# Shaping a minibinder for an SCP2 domain

The target is an SCP2 domain-containing protein from Alphaproteobacteria. Its site is a mostly helical patch of hydrophobic side chains, bordered by polar and charged ones.

Target sequence: MTIDTIIPKIEKKMTYASGFHHTVLFDLGEDGFIHIDGTQSPPELTTQEKDAEVTFATSIDTLDAILDGTQDPSLAFLMRRLKVRGDMKLAMKLNAFLES

Starting 90-residue minibinder: NPELEGLEPAPVLIESAAELLAYILYALLRVEELRRKGMFRVARYLARIVRRLKRIRRRMKRDPRLRVYIDVYHNRKTGNIRFIIRVRRQ

The two are predicted to dock like this:
């Protein structure tokens, strides 16, 4: 599995959700980075490591499961399958957004 | 414990009161999610875990050498989750 299979799933979530006005970095380790700049219209998605308000560090398989709805992000955090850096209140709001 | 048989723990190390606060906040989010899903028994259990973690955090604020080790078990069939919490001084 590569980030090329993940990007369409993220883009679909972004299409169905209004008001994503924040920056997020997904740190997938050896599988790379996905940066979302939701402050732009339309939101900008890149595969570069860039600064973000929240960084989610996880495996590509865990992120895929979260996006598919088979892994709850809150449970993933409690089990250390998902690590979070940055604005924690925003991170918790984004977990609900990703699950929706 | 038969409920935990065959399940692998997801070990968690917490090294500060601030890190434990973040963990507590995510656990409270999960309690709310479980209540919305009607999983009241699991939600009640996790709420008890949160109360225990809050007491441990107060201890960590007074003694920054304390470390918290948590083994987390999840049964996907029943939705049950279990925590084994140990506190050690570094």
């Amino acid at each position: 599995m590569t980030i090329d299979t993940i990007i369409p799933k993220i883009e679909k979530k972004m299409t169905y959700a209004s008001g994503f006005h924040h920056t997020v970095l997904f740190d997938l380790g050896e599988d790379g980075f996905i940066h979302i700049d939701g402050t732009q219209s339309p939101p900008e998605l890149t595969t570069q490591e860039k600064d973000a308000e929240v960084t989610f560090a996880t495996s590509i398989d865990t992120l895929d499961a979260i996006l598919d709805g088979t892994q709850d992000p809150s449970l993933a955090f409690l089990m250390r399958r998902l690590k979070v850096r940055g604005d924690m209140k925003l991170a918790m709001k984004l977990n609900a957004f990703l699950e929706s | 414990n038969p409920e935990l048989e065959g399940l692998e723990p997801a070990p968690v190390l917490i090294e500060s009161a601030a890190e434990l606060l973040a963990y507590i906040l995510y656990a409270l989010l999960r309690v709310e999610e479980l209540r919305r899903k009607g999983m009241f028994r699991v939600a009640r259990y996790l709420a008890r875990i949160v109360r225990r973690l809050k007491r441990i955090r107060r201890r960590m604020k007074r003694d920054p050498r304390l470390r918290v080790y948590i083994d987390v078990y999840h049964n996907r069939k029943t939705g049950n989750i279990r925590f084994i919490i140990r506190v050690r001084r570094q």

The binder's first helix lies across target F77, L78, M88 and M92, reaching the acidic D72 and E99. Its strands cover target L75, M79 and R80. All structures and outcomes here are computed, and none has been measured. Each round modifies the incumbent, the best design so far.

## Round 1

Carrying E to Y at position 3, Y to F at 26 and E to Q at 33, the modelled complex appears more stable than the starting one.

In the binder's helix, F26 gives up a hydrogen bond to target N95 but stays against F77, M88 and M92. Binder Q33 keeps the hydrogen bond to target S74 while removing a negative charge beside E99. Either replacement could help, whereas loop position 3 makes no steady contact. This becomes the incumbent.

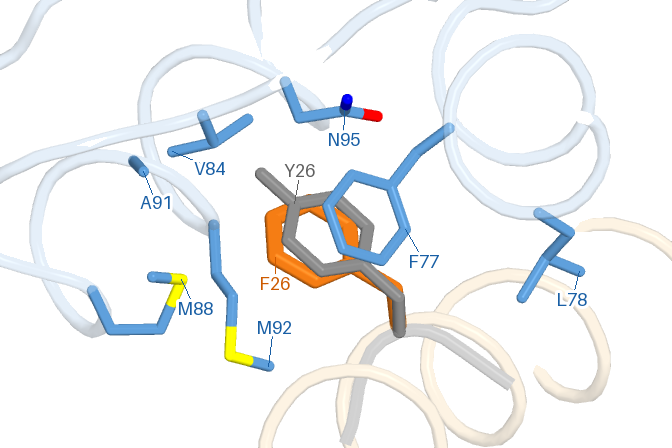
Y to F at position 26 near target F77, M88, M92 and N95, with the old side chain gray, the new one orange and target residues blue. The close-ups each come from a single predicted structure, whose polar contacts are dashed; the text follows the consensus of the predictions, so the two can differ.

## Round 2

Against the incumbent, the variant with L to R at position 29, Q to S at 33 and H to F at 74 roughly ties on predicted affinity.

Binder R29 forms a salt bridge with target E99, but binder R30 and K37 lose theirs to E99 and D72, perhaps cancelling the gain. On the binder's second strand, F74 covers target L75 and M79 as histidine does. The incumbent stays.

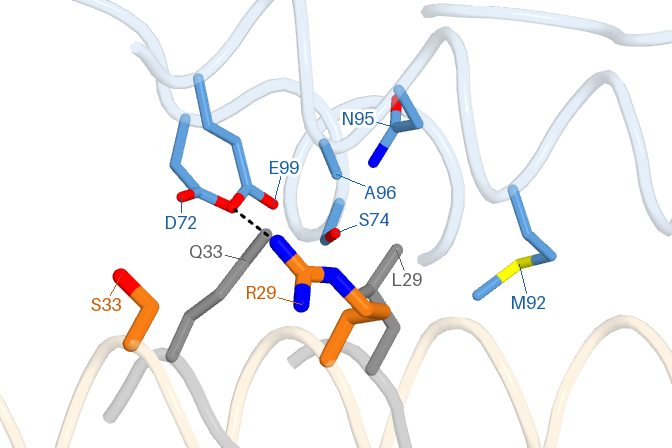
L to R at position 29 and Q to S at 33, near target D72, S74 and E99.

## Round 3

Replacing V with W at position 12, I with Y at 14 and A with W at 22 is expected to leave the binder holding on far less tightly.

Binder W22 reaches beyond target M88 to K89 and M92, but the pose shifts. Binder A10 leaves target M79, and binder E19 loses its salt bridge to R80. The added bulk may prevent close seating.

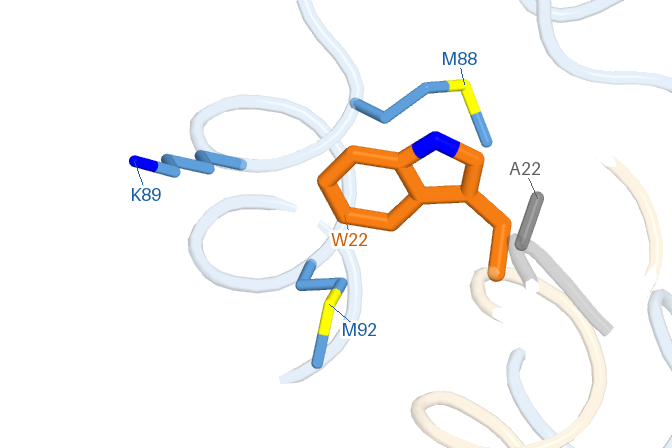
A to W at position 22, near target M88, K89 and M92.

## Round 4

Under A to E at position 27, V to A at 72 and I to V at 81, predicted affinity drops sharply.

No reliable pose emerges. In the incumbent, binder A27 rests on target L78 and binder V72 on M79. Placing a charge against leucine while trimming the neighboring hydrophobic side chains is plausibly costly.

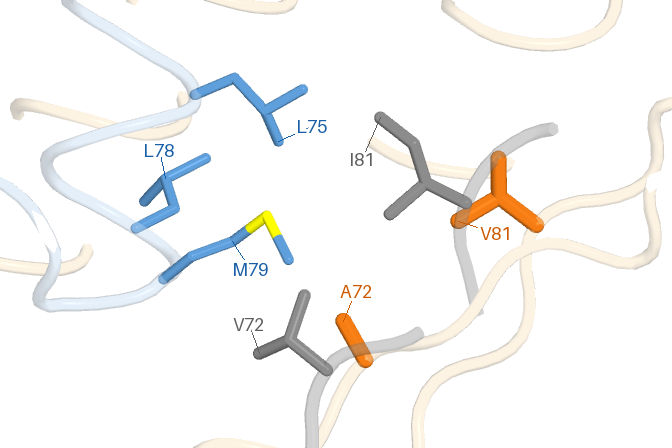
V to A at position 72 and I to V at 81, laid onto the incumbent's pose near target L75, L78 and M79.

## Round 5

The computed effect of L to A at position 29, R to Y at 30 and Y to H at 69 is improved target engagement.

Binder Y30 gives up arginine's salt bridges to target D72 and E99 but still lies against D72, S74, L75 and L78. Tyrosine probably suits this half-polar, half-greasy surface. Binder A29 only grazes the target and H69 makes no steady contact, though the credit cannot be divided. All three enter the new incumbent.

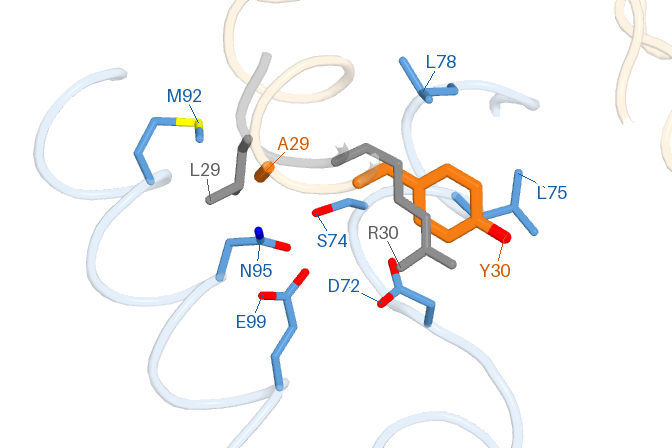
R to Y at position 30 and L to A at 29, near target D72, S74, L75 and L78.

## Round 6

With Y to E at position 3, L to H at 13 and F to M at 83, the modelled complex appears about as stable as the incumbent's.

On the binder's third strand, M83 settles against target L78, while binder V72 loses M79, possibly an even trade. The other two replacements have little or no contact. None is kept.

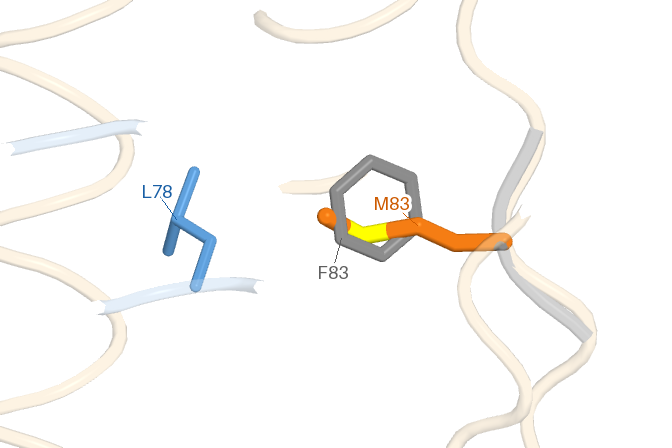
F to M at position 83, near target L78.

## Round 7

The variant with F to V at position 26, Q to H at 33 and H to I at 74 loses to the incumbent on predicted affinity.

Binder V26 touches target L78 but no longer reaches M88 or N95, and binder I74 loses L75. Binder H33 hydrogen-bonds to target D72 instead of E99. Thinner packing is the likely cost.

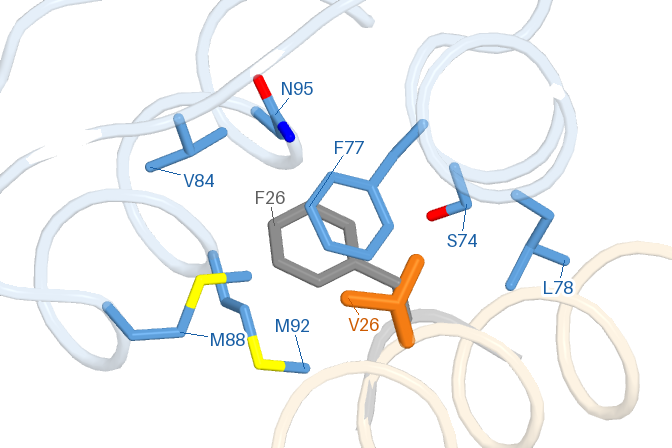
F to V at position 26, near target F77, M88, M92 and N95.

## Round 8

Changing Y to M at position 23, F to A at 26 and A to G at 27 is predicted to leave binding far weaker.

Binder M23 cannot make tyrosine's hydrogen bond to the target L78 backbone. Binder A26 falls short of target M88 and M92, and G27 only brushes L78. Together they seem to hollow out the helix's binding face.

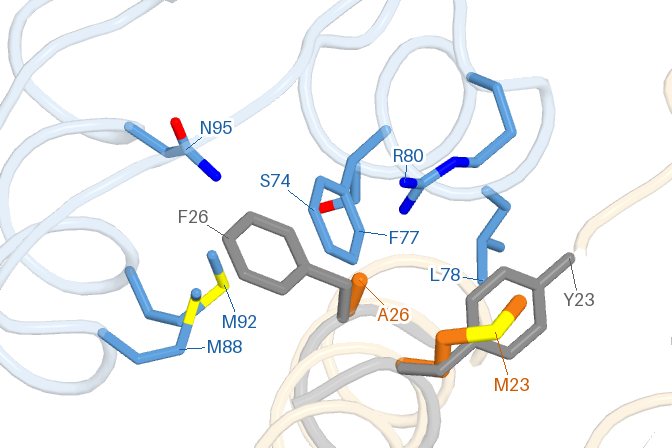
F to A at position 26 and Y to M at 23, near target F77, L78, M88 and M92.

## Round 9

Under Q to R at position 33, Y to F at 73 and I to L at 81, computed affinity holds about steady.

Binder R33 forms salt bridges with target D72 and E99, while binder Y30 slips off L78. The two strand replacements have little or no contact. Charge pairs at an interface's edge often gain little because water competes for them, which may apply here. The incumbent stays.

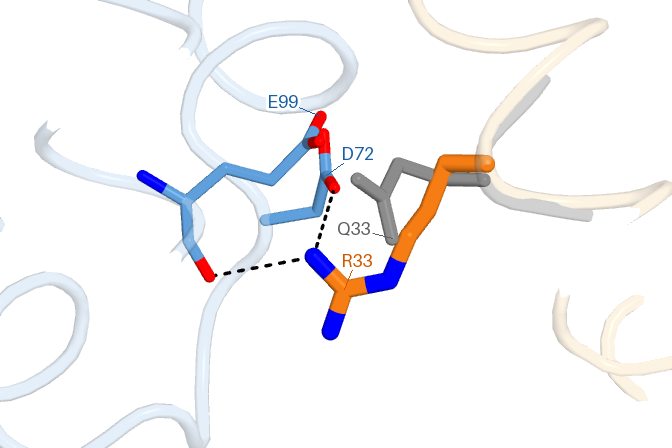
Q to R at position 33, near target D72 and E99.

## Round 10

After E to D at position 19, E to A at 32 and Q to R at 33, predicted engagement is comparable to the incumbent's.

This time binder R33 only skims target D72 and E99, and binder R36 pairs with E99. The shorter binder D19 loses the salt bridge to target R80. Rearranging peripheral charges again seems to buy little, and nothing carries forward.

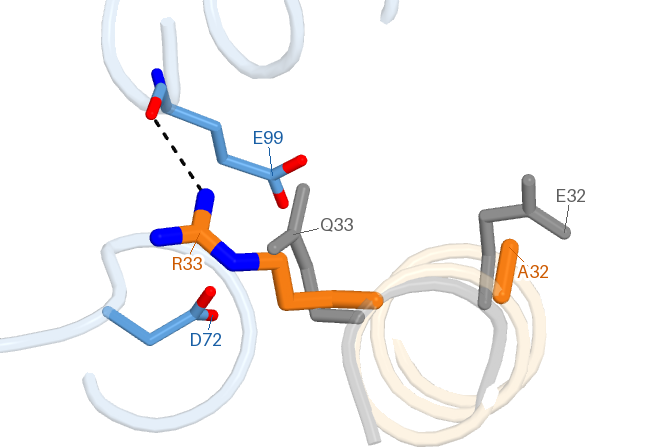
Q to R at position 33 and E to A at 32, with target D72 and E99.

## Round 11

Carrying L to W at position 13, L to V at 25 and H to W at 74, the modelled complex appears far less stable.

Binder W74 still meets target L75 and M79, and binder V25 still meets M92. Elsewhere, binder A10 loses M79 and A22 loses M88. The larger ring may disturb the fit, but the contacts do not fully explain so large a drop.

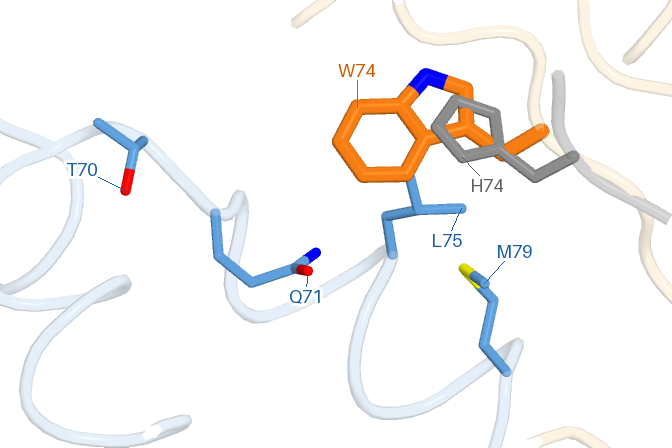
H to W at position 74, near target Q71, L75 and M79.

## Round 12

Against the incumbent, the variant with A to N at position 29, Y to R at 30 and V to Y at 72 loses heavily on predicted affinity.

Its placement is uncertain. Earlier designs dock with arginine at binder position 30, so suspicion falls more on N29, or on Y72 crowding target M79.

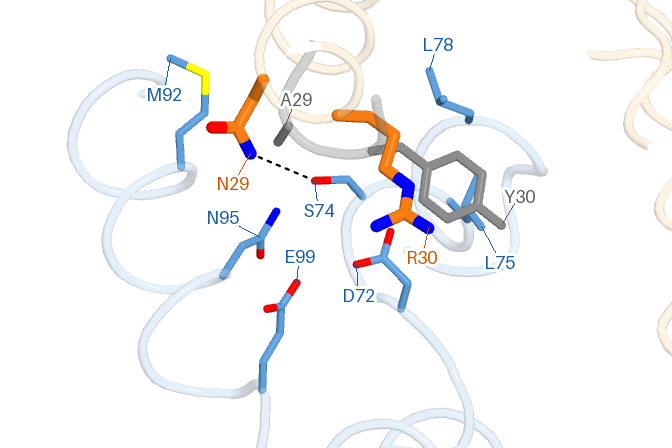
Y to R at position 30 and A to N at 29, with target D72, S74, L75 and L78.

## Round 13

Changing L to R at position 13, A to L at 22 and I to R at 81 is expected to loosen binding.

Binder L22 gains contact with target F77 as binder Y23 loses it, suggesting competition for space. The binder's new R81 also brings a charge near the hydrophobic target L75.

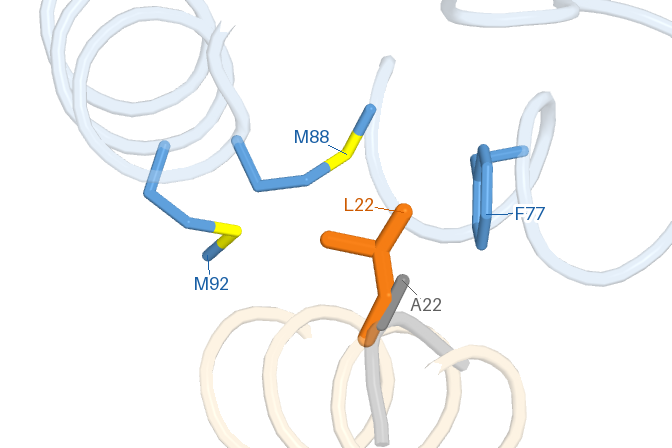
A to L at position 22, near target F77, M88 and M92.

## Round 14

Under F to K at position 26, A to L at 27 and Q to V at 33, predicted affinity falls steeply.

Of phenylalanine's target partners, binder K26 retains only F77, and its charge probably suits this greasy patch poorly. Binder L27 still meets target L78, but V33 cannot hydrogen-bond to E99. Binder A22 and L25 also lose target M88 and M92.

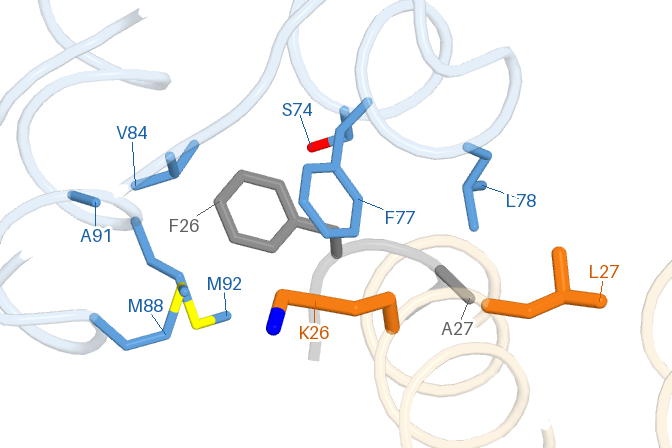
F to K at position 26 and A to L at 27, near target F77, L78, M88 and M92.

## Round 15

The computed effect of V to S at position 12, L to V at 25 and F to Y at 83 is reduced engagement.

Binder S12, V25 and Y83 keep their respective target neighbors, R80, M92 and L78, so the contacts offer no clear explanation. Smaller or more polar side chains may simply bury less hydrophobic surface.

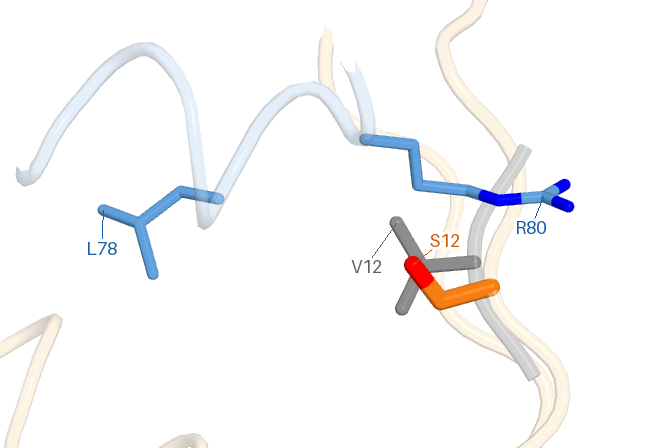
V to S at position 12, near target L78 and R80.

## Round 16

With A to I at position 22, F to V at 26 and V to D at 72, the modelled complex appears far less stable.

There is no dependable pose to inspect. Judging from the incumbent, the replacements add bulk beside target M88, remove the ring against F77 and M92, and put a charge against M79. Any of these could hurt.

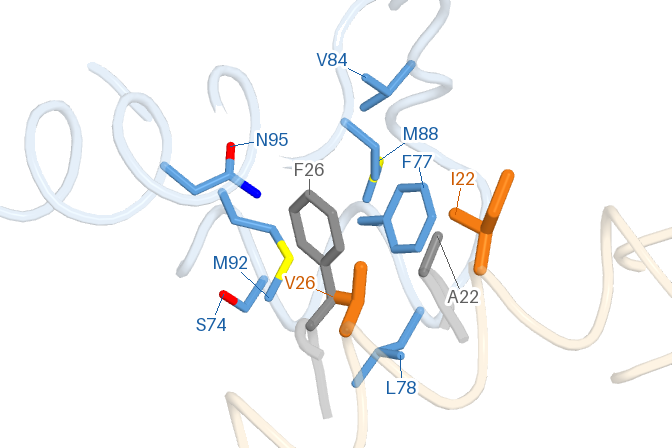
F to V at position 26 and A to I at 22, with target F77, M88 and M92.

## What this target wants

The best design comes from round 5, and its predicted binding is far better than the starting design's. It carries Y3, F26 and Q33 from round 1, plus A29, Y30 and H69.

Final sequence: NPYLEGLEPAPVLIESAAELLAYILFALAYVEQLRRKGMFRVARYLARIVRRLKRIRRRMKRDPRLRVHIDVYHNRKTGNIRFIIRVRRQ

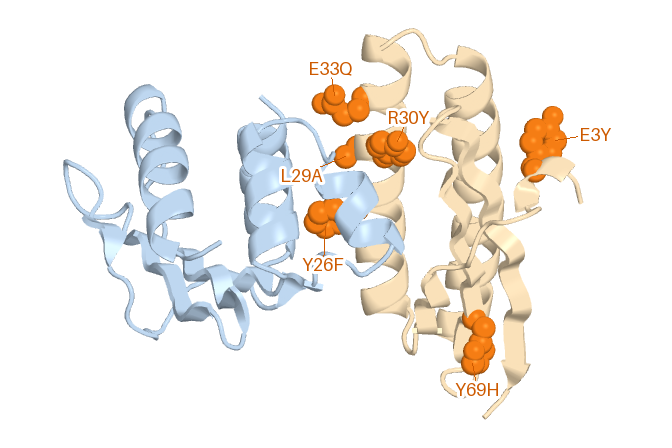
The final complex, with the target pale blue, the binder pale orange and side chains that differ from the start as orange spheres.

The predictions favor an aromatic face on the binder's first helix. F26 spans target F77, M88 and M92, Y23 hydrogen-bonds to the L78 backbone, and Y30 covers D72, S74, L75 and L78. Around these rings, they favor small alanines at binder positions 22 and 27 and leucine at 25. On the strands, binder A10, V72 and H74 gather around target M79, with phenylalanine apparently tolerated at 74, and binder V12 rests on R80.

The edge looks more forgiving: binder position 33 accepts glutamine, serine or arginine, and new salt bridges bring no clear predicted gain.

Because replacements come in groups, these individual preferences are inferences. Still, the predictions argue against losing the ring at binder position 26, enlarging 22, shortening 25, straying from valine at 72, or facing the target's hydrophobic center with a charge.